The target is a carrier domain-containing protein from Acidobacteriota.

Target sequence: MLDWTMGLDLVEIVMRTEEEFDIEISDPEAEAIKTPGELINFVKTRPEVVRQELKEEEIRNRIWSILEDELGIKREEWTDNSRFIEDMNAG

Starting minibinder: MKRGRRHLGKLFREPARKVFIKLLEKRGDRELSDKEEEEFIRELVRDVFRELEKRGLLKKFLEEGYTEEEIREEFLRRYRWLMMFQ

A model of the two together, with the target as the first chain:
Amino acid sequence: MLDWTMGLDLVEIVMRTEEEFDIEISDPEAEAIKTPGELINFVKTRPEVVRQELKEEEIRNRIWSILEDELGIKREEWTDNSRFIEDMNAG
Amino acid sequence: MKRGRRHLGKLFREPARKVFIKLLEKRGDRELSDKEEEEFIRELVRDVFRELEKRGLLKKFLEEGYTEEEIREEFLRRYRWLMMFQ
């Protein structure tokens, strides 16, 4: 059933983000994140991430790399305000 | 010594995806009763443990100090998120 692949990709995006930045994302937090910008803003405010002293641009670059890998997209074709499910679900 | 949850999730990613795709194809798009959902989840959990065992990952996780409950909870978190993102 191809209907489920969109949700599976998003699960992997969020979990790879936890892995990349060594953070925990709760169920309500994961449900609330709908765009790359929201994911970036969530990550950059985590105490664990703040302690690493990563610049926002590095955070953004790592997250967009995850998005490109999991969704099979090119970063320049989308924006931080693009919605994962409604906009970026291009197979 | 036990690594964190993210280490478990990283190695678990491919086995979990394989199990989800296979069993979601069997489920289809229909609405499940609470009982049907419970049975479906039990099947998913059983199948992911088989896949982990087949790949040698179950033994590895146990040797690293993870419990079967922690492994089950990581898989169930993926399932909950999948259902949320519908």

All structures and binding effects described here are computed predictions, not laboratory measurements.

## Step 1: Three positions in helix 4

The binder receives R77M, W81K and F85S. R77 touches target M15 and forms a salt bridge with E18. W81 lies against target V14, M15, I25, D27 and A30, hydrogen-bonding to D27, while F85 covers target L10, V11 and A30.

Against the parent, the starting design, these mutations are predicted to leave a poorer binder. K81 pairs with target D27, but M77 loses its salt bridge and S85 only grazes target E31. Removing two rings from a hydrophobic surface probably contributes.

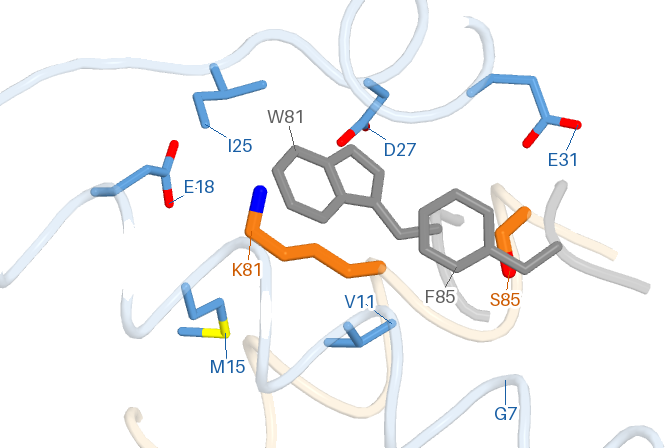
W81K and F85S near target V11, M15, D27 and E31, with old side chains gray, new ones orange and target residues blue. Throughout, dashed lines are the polar contacts of just the one model drawn; a bond that most other predictions lack is treated as absent in the text.

## Step 2: Position 81

W81L alone replaces the ring that spans target V14, M15, I25, D27 and A30.

Predicted affinity stays about the same, so the parent stays. Leucine touches target V11, V14, M15 and D27. The hydrogen bond from position 81 disappears, but binder R77 now bonds to target D27 and the I25 backbone, which may compensate.

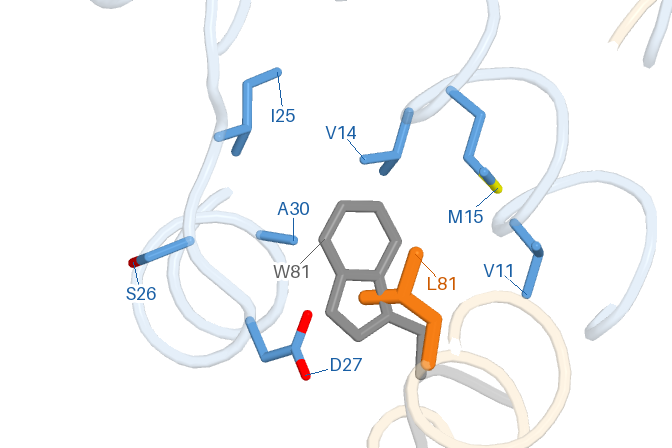
W81L beside target V11, V14, M15 and D27.

## Step 3: Changing charges

D29R, R80E and M83R alter binder residues that respectively touch target M1, pair with target D27 and rest against target W4.

Together they greatly reduce predicted affinity. R29 still reaches target M1, but E80 puts a negative charge beside target D27, and R83 makes no lasting contact. Repulsion and lost packing are both plausible causes.

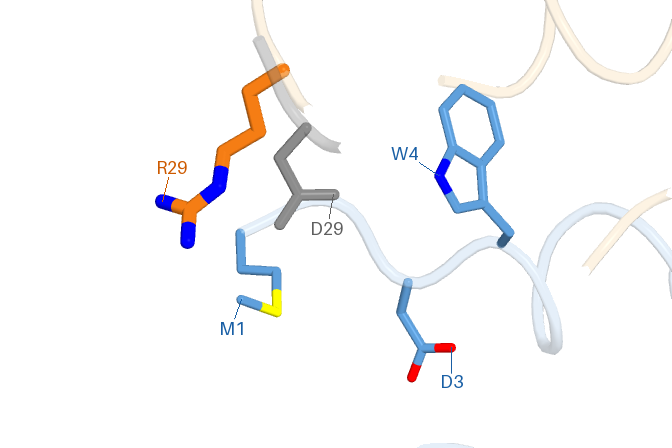
D29R near target M1, D3 and W4.

## Step 4: Position 82

L82F enlarges a binder side chain that sits against target W4, G7 and L8.

The variant is expected to bind like the parent and is not kept. Phenylalanine meets the same three residues, while binder M83 loses target W4 and binder R6 gains a hydrogen bond to the target I23 backbone. The site seems to accept a ring without rewarding it.

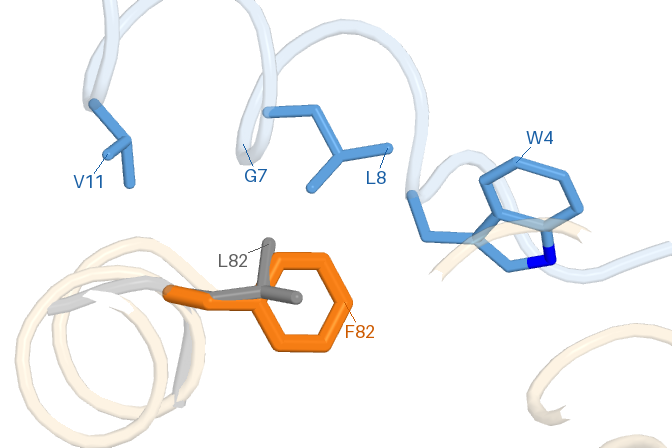
L82F with target W4, G7, L8 and V11.

## Step 5: Position 83

M83F puts a ring in place of the binder methionine that touches target W4.

The prediction is a large loss of affinity, with no reliable placement of the binder. There are no new contacts to interpret, though a rigid ring may fit poorly where flexible methionine can adapt.

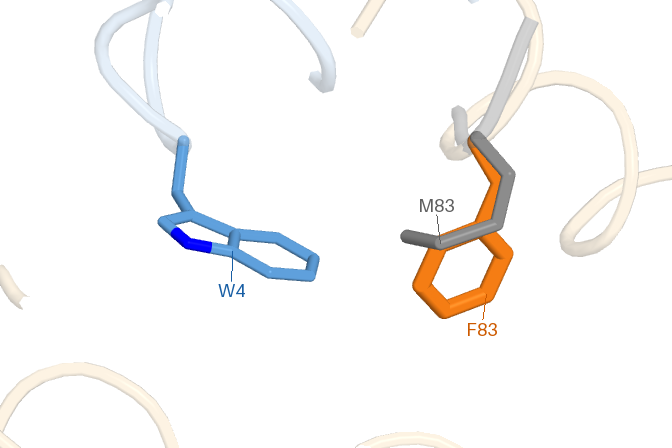
M83F beside target W4.

## Step 6: Position 29

D29A trims a binder loop residue that contacts target M1.

Modelled binding is comparable to the parent's, and the mutation is set aside. Alanine just brushes target L2, suggesting that the aspartate's contact with the start of the target chain contributes little.

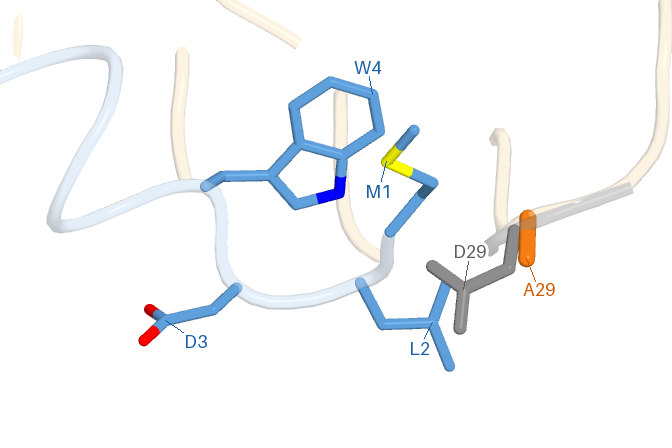
D29A near target M1, L2, D3 and W4.

## Step 7: Positions 29, 74 and 77

The mutations are D29M, E74Q and R77L. Binder D29 touches target M1, E74 grazes target M15, and R77 contacts M15 while pairing with target E18.

They are predicted to leave a far poorer binder, with no dependable bound arrangement. Leucine cannot form the salt bridge to target E18, which may matter, but no mutation is isolated here.

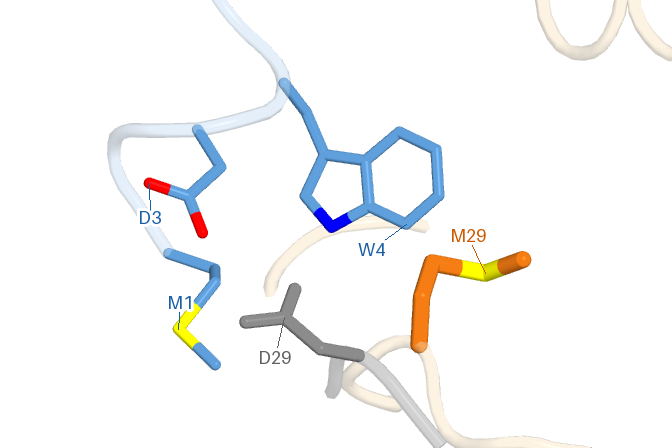
D29M near target M1, D3 and W4, with the variant laid onto the parent's pose.

## Step 8: Helices 1 and 4

This step combines R13K, I21L and L82K. Binder R13 lies against target E12 and R16, with salt bridges to E12 and E19. I21 touches target L8, and L82 meets target W4, G7 and L8.

Computed affinity falls sharply, and the binder's position becomes uncertain. Burying lysine in the hydrophobic site at 82 is a likely cost, although the two conservative mutations may also contribute.

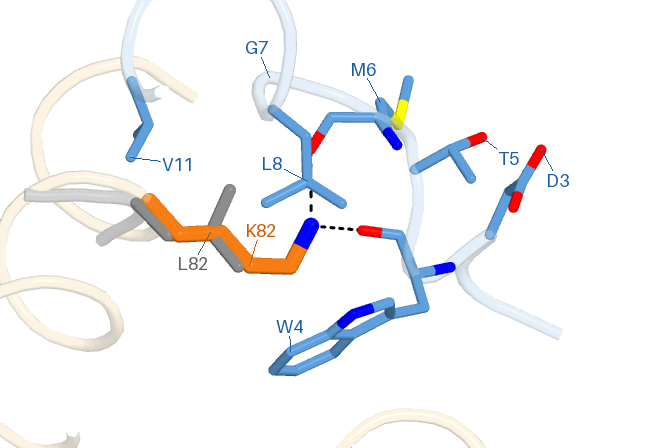
L82K among target W4, G7, L8 and V11.

## Step 9: Position 5

R5A removes a binder loop arginine that forms a salt bridge with target E24.

The substitution is predicted to be neutral, and the parent is unchanged. Alanine has no stable target contact, so this salt bridge appears dispensable, perhaps because water competes for both charges.

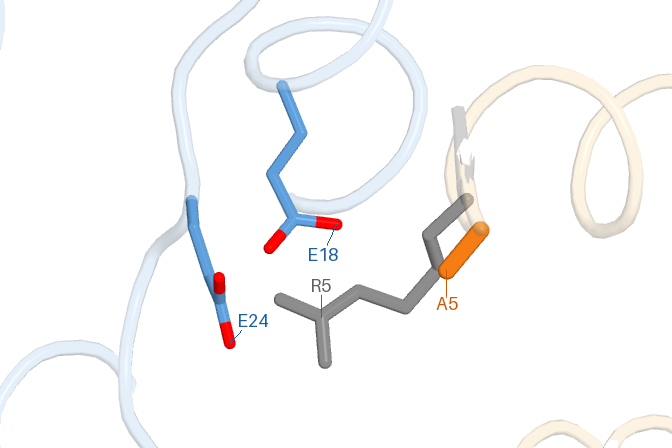
R5A near target E18 and E24.

## Step 10: Positions 7, 53 and 78

The binder takes H7F, E53R and R78F. Neither H7 nor E53 contacts the target consistently. R78 lies across target V11 and M15 and pairs with E12.

The variant is predicted to bind far better and becomes the parent, with all three mutations. F78 gives up the salt bridge but covers target L8, V11 and M15, a hydrophobic patch well suited to a ring. F7 settles against target E18, E19 and D22, presumably along their carbon portions. R53 stays out of contact, though its charge could suit this acidic target. The individual contributions are not separated here.

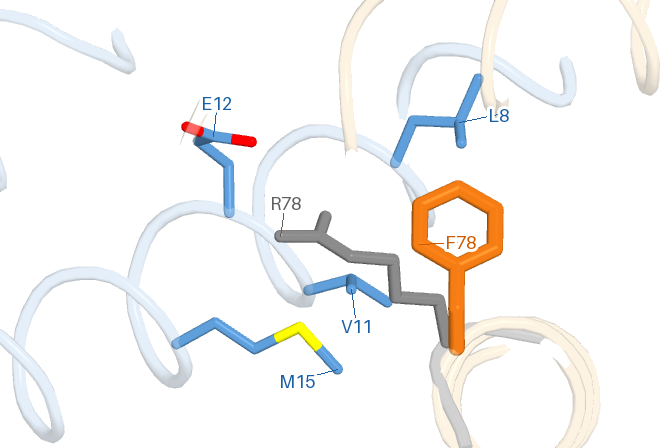
R78F with target L8, V11, E12 and M15.

## Step 11: Position 83

M83K puts a charge on the binder side chain that rests against target W4.

Predicted binding is weaker than the parent's. Lysine loses that contact, and the distant binder F7 also comes away from the target. Since phenylalanine fares badly too, position 83 may need a side chain that is both nonpolar and flexible.

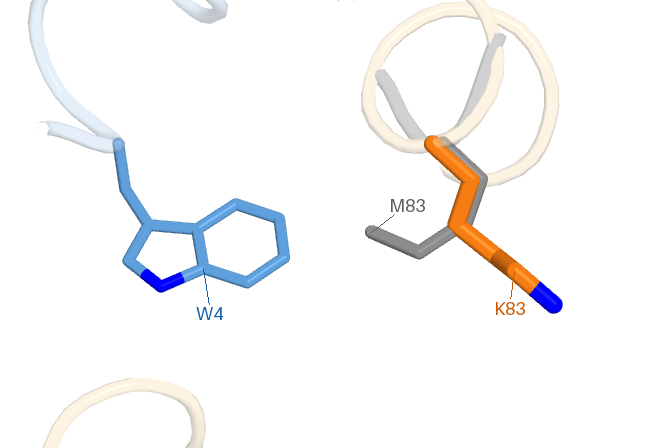
M83K beside target W4.

## Step 12: Positions 14, 21 and 81

Here the mutations are E14R, I21V and W81L. Binder E14 has no regular partner, I21 touches target L8, and W81 covers target V14, M15, I25 and A30 while hydrogen-bonding to D27.

Modelled target engagement is greatly reduced. R14 finds no partner, V21 only skims target L8, and L81 reaches just target V11 and D27. Shrinking two hydrophobic side chains may cost too much packing, even though W81L was tolerated in the starting design.

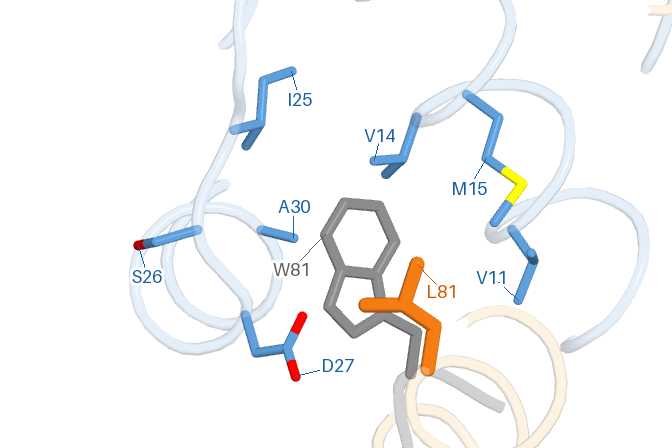
W81L with target V11, V14, M15 and D27.

## Step 13: Position 7

F7Y adds a hydroxyl to the binder ring lying against target E18, E19 and D22.

This is predicted to leave a far poorer binder. Tyrosine makes no sustained contact, and binder R13 loses both target M15 and its salt bridge to E19. The hydroxyl may be hard to accommodate, disturbing nearby contacts as well.

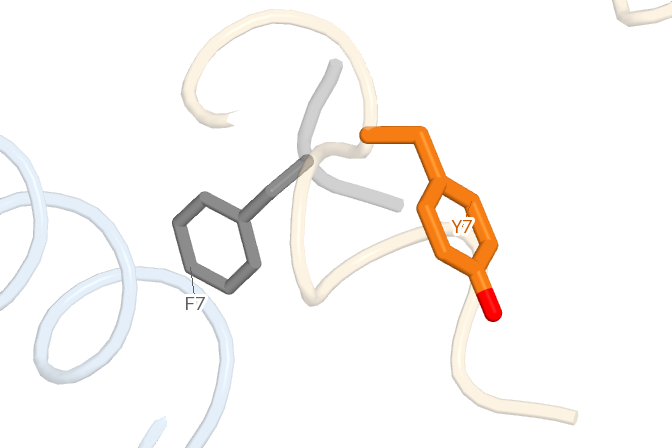
F7Y, with the old binder laid onto the new pose and no target residue close enough to draw.

## Step 14: Positions 17, 29 and 86

R17E, D29M and Q86N change binder residues that touch target L8, L2 and W4, respectively.

Expected affinity drops steeply. E17 now meets target W4, M29 brushes target L2, and N86 hydrogen-bonds to the target M6 backbone. Binder F7 trades target E18 and D22 for E12. The binder seems to have shifted, possibly because glutamate at 17 suits an acidic surface poorly.

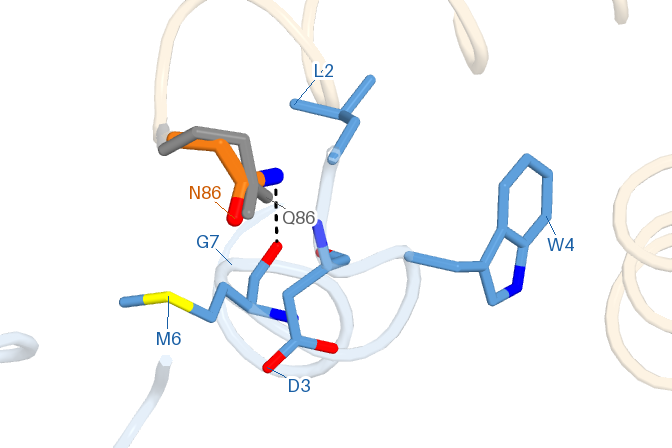
Q86N near target W4, M6 and G7.

## Step 15: Position 5

R5L replaces a binder arginine that, in this parent, only grazes target D22.

The substitution greatly reduces predicted affinity. Leucine has no lasting contact, and binder F7 loses target E18 and E19. R5A was neutral before F7 was present, so the cost may come from disturbing the loop that now carries that ring.

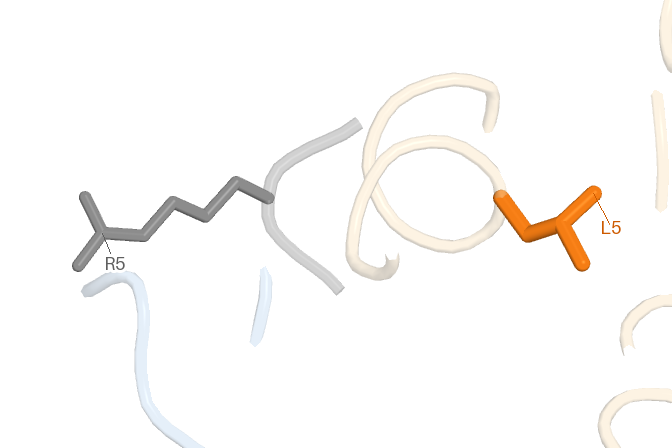
R5L, with the old binder laid onto the new pose and no target residue within drawing range.

## Step 16: Position 7

F7N swaps the binder ring against target E18, E19 and D22 for a small amide.

The variant is predicted to bind worse than the parent. Asparagine holds none of those contacts, although binder R6 picks up target E19 and D22. Together with F7Y, this suggests that the site prefers a wholly nonpolar ring.

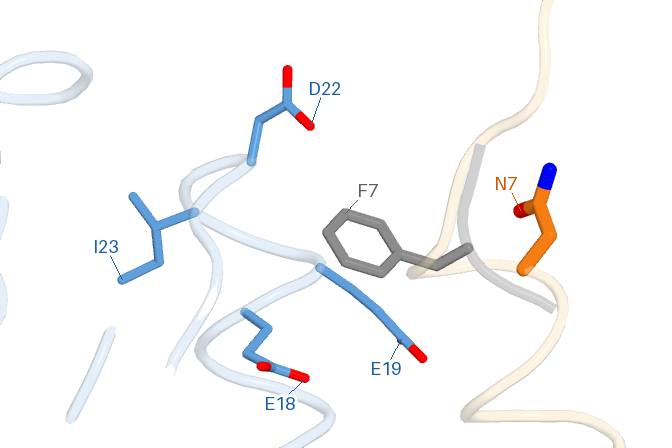
F7N near target E18, E19, D22 and I23.

## Step 17: Position 20

F20V shrinks a residue in binder helix 1 that touched target L8 in the starting design but has no consistent contact in this parent.

The mutation is predicted to enhance affinity and is carried forward. Valine makes no steady contact either. Binder K10, however, gains salt bridges to target E12 and E70, while also nearing the like-charged R16. The benefit appears indirect, perhaps through a small adjustment of helix 1.

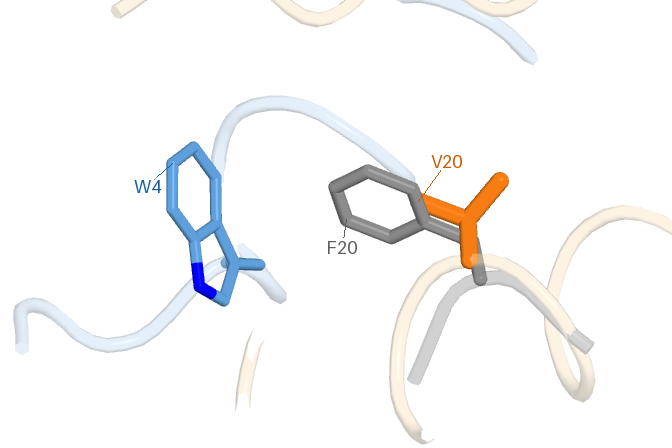
F20V near target W4.

## Step 18: Positions 6, 81 and 82

R6K joins W81L and L82F. Binder R6 has no stable partner. W81 covers target V11, V14, M15, I25 and A30 and hydrogen-bonds to D27, while L82 meets target W4, G7 and L8.

Modelled binding is weaker than the parent's. K6 stays unengaged and F82 keeps the same neighbors, but L81 touches only target V11 and D27. Binder K10 loses target E12, and binder M83 loses target W4. Thinner packing is a plausible cause.

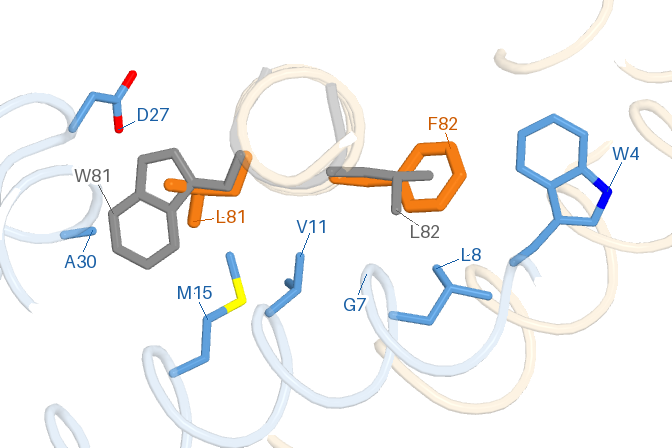
W81L and L82F with target W4, L8, V11 and D27.

## Step 19: Positions 59, 81 and 82

K59E, at a binder position without target contacts, accompanies W81L and L82F. Again, W81 spans the target patch from V11 to A30, and L82 meets target W4, G7 and L8.

This too is predicted to leave a poorer binder. E59 makes no contact, F82 keeps its partners, L81 reaches only target V11 and D27, and binder M83 and Q86 both lose target W4. The shared pair is the likely liability, although each mutation was neutral alone in the starting design.

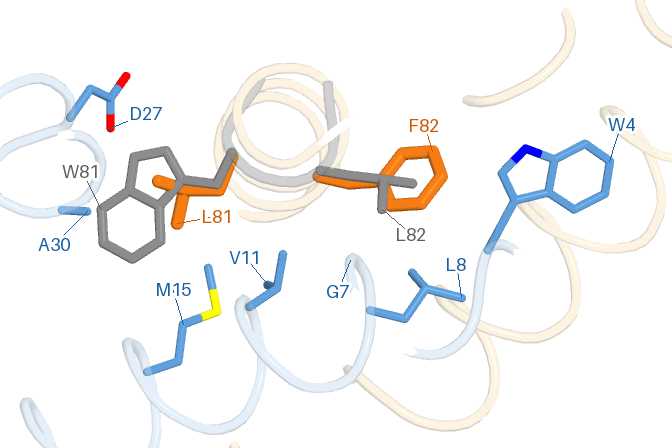
W81L and L82F near target W4, G7, V11, M15 and D27.

## What the target wants

The best design comes from step 17. It carries H7F, F20V, E53R and R78F and is predicted to bind far better than the start, with a confidently modelled interface.

Final sequence: MKRGRRFLGKLFREPARKVVIKLLEKRGDRELSDKEEEEFIRELVRDVFRELRKRGLLKKFLEEGYTEEEIREEFLRFYRWLMMFQ

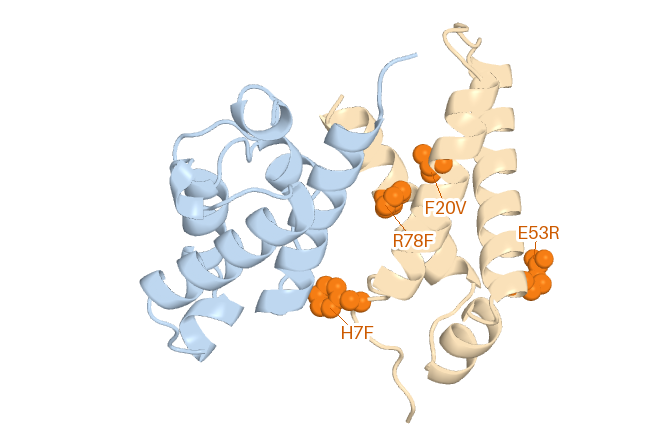
The final complex, with the target pale blue, the binder pale orange and side chains that differ from the start as orange spheres.

The predictions favor a hydrophobic core on binder helix 4. F78 covers target L8, V11 and M15, W81 spreads toward I25 and A30, and F85 meets L10, V11 and A30. Binder L82 and a flexible, nonpolar M83 lie against target W4, while I21 and L24 add contacts to target L8 and W4 from helix 1. Binder position 7 does best with phenylalanine, and valine is preferred to phenylalanine at 20.

Around this core, the favored design sets positive side chains against target acids: K10 with E12 and E70, R13 with E12 and E19, R17 with D9, R77 with E18, and R80 with D27. Most of these pairs were changed only in combination or not at all, so their individual worth is uncertain.

The predictions argue against tyrosine or asparagine at binder position 7, leucine at 5, and a ring or positive charge at 83. More tentatively, they disfavor acids at 17 and 80, lysine at 82, shrinking several core residues at once, and combining W81L with L82F.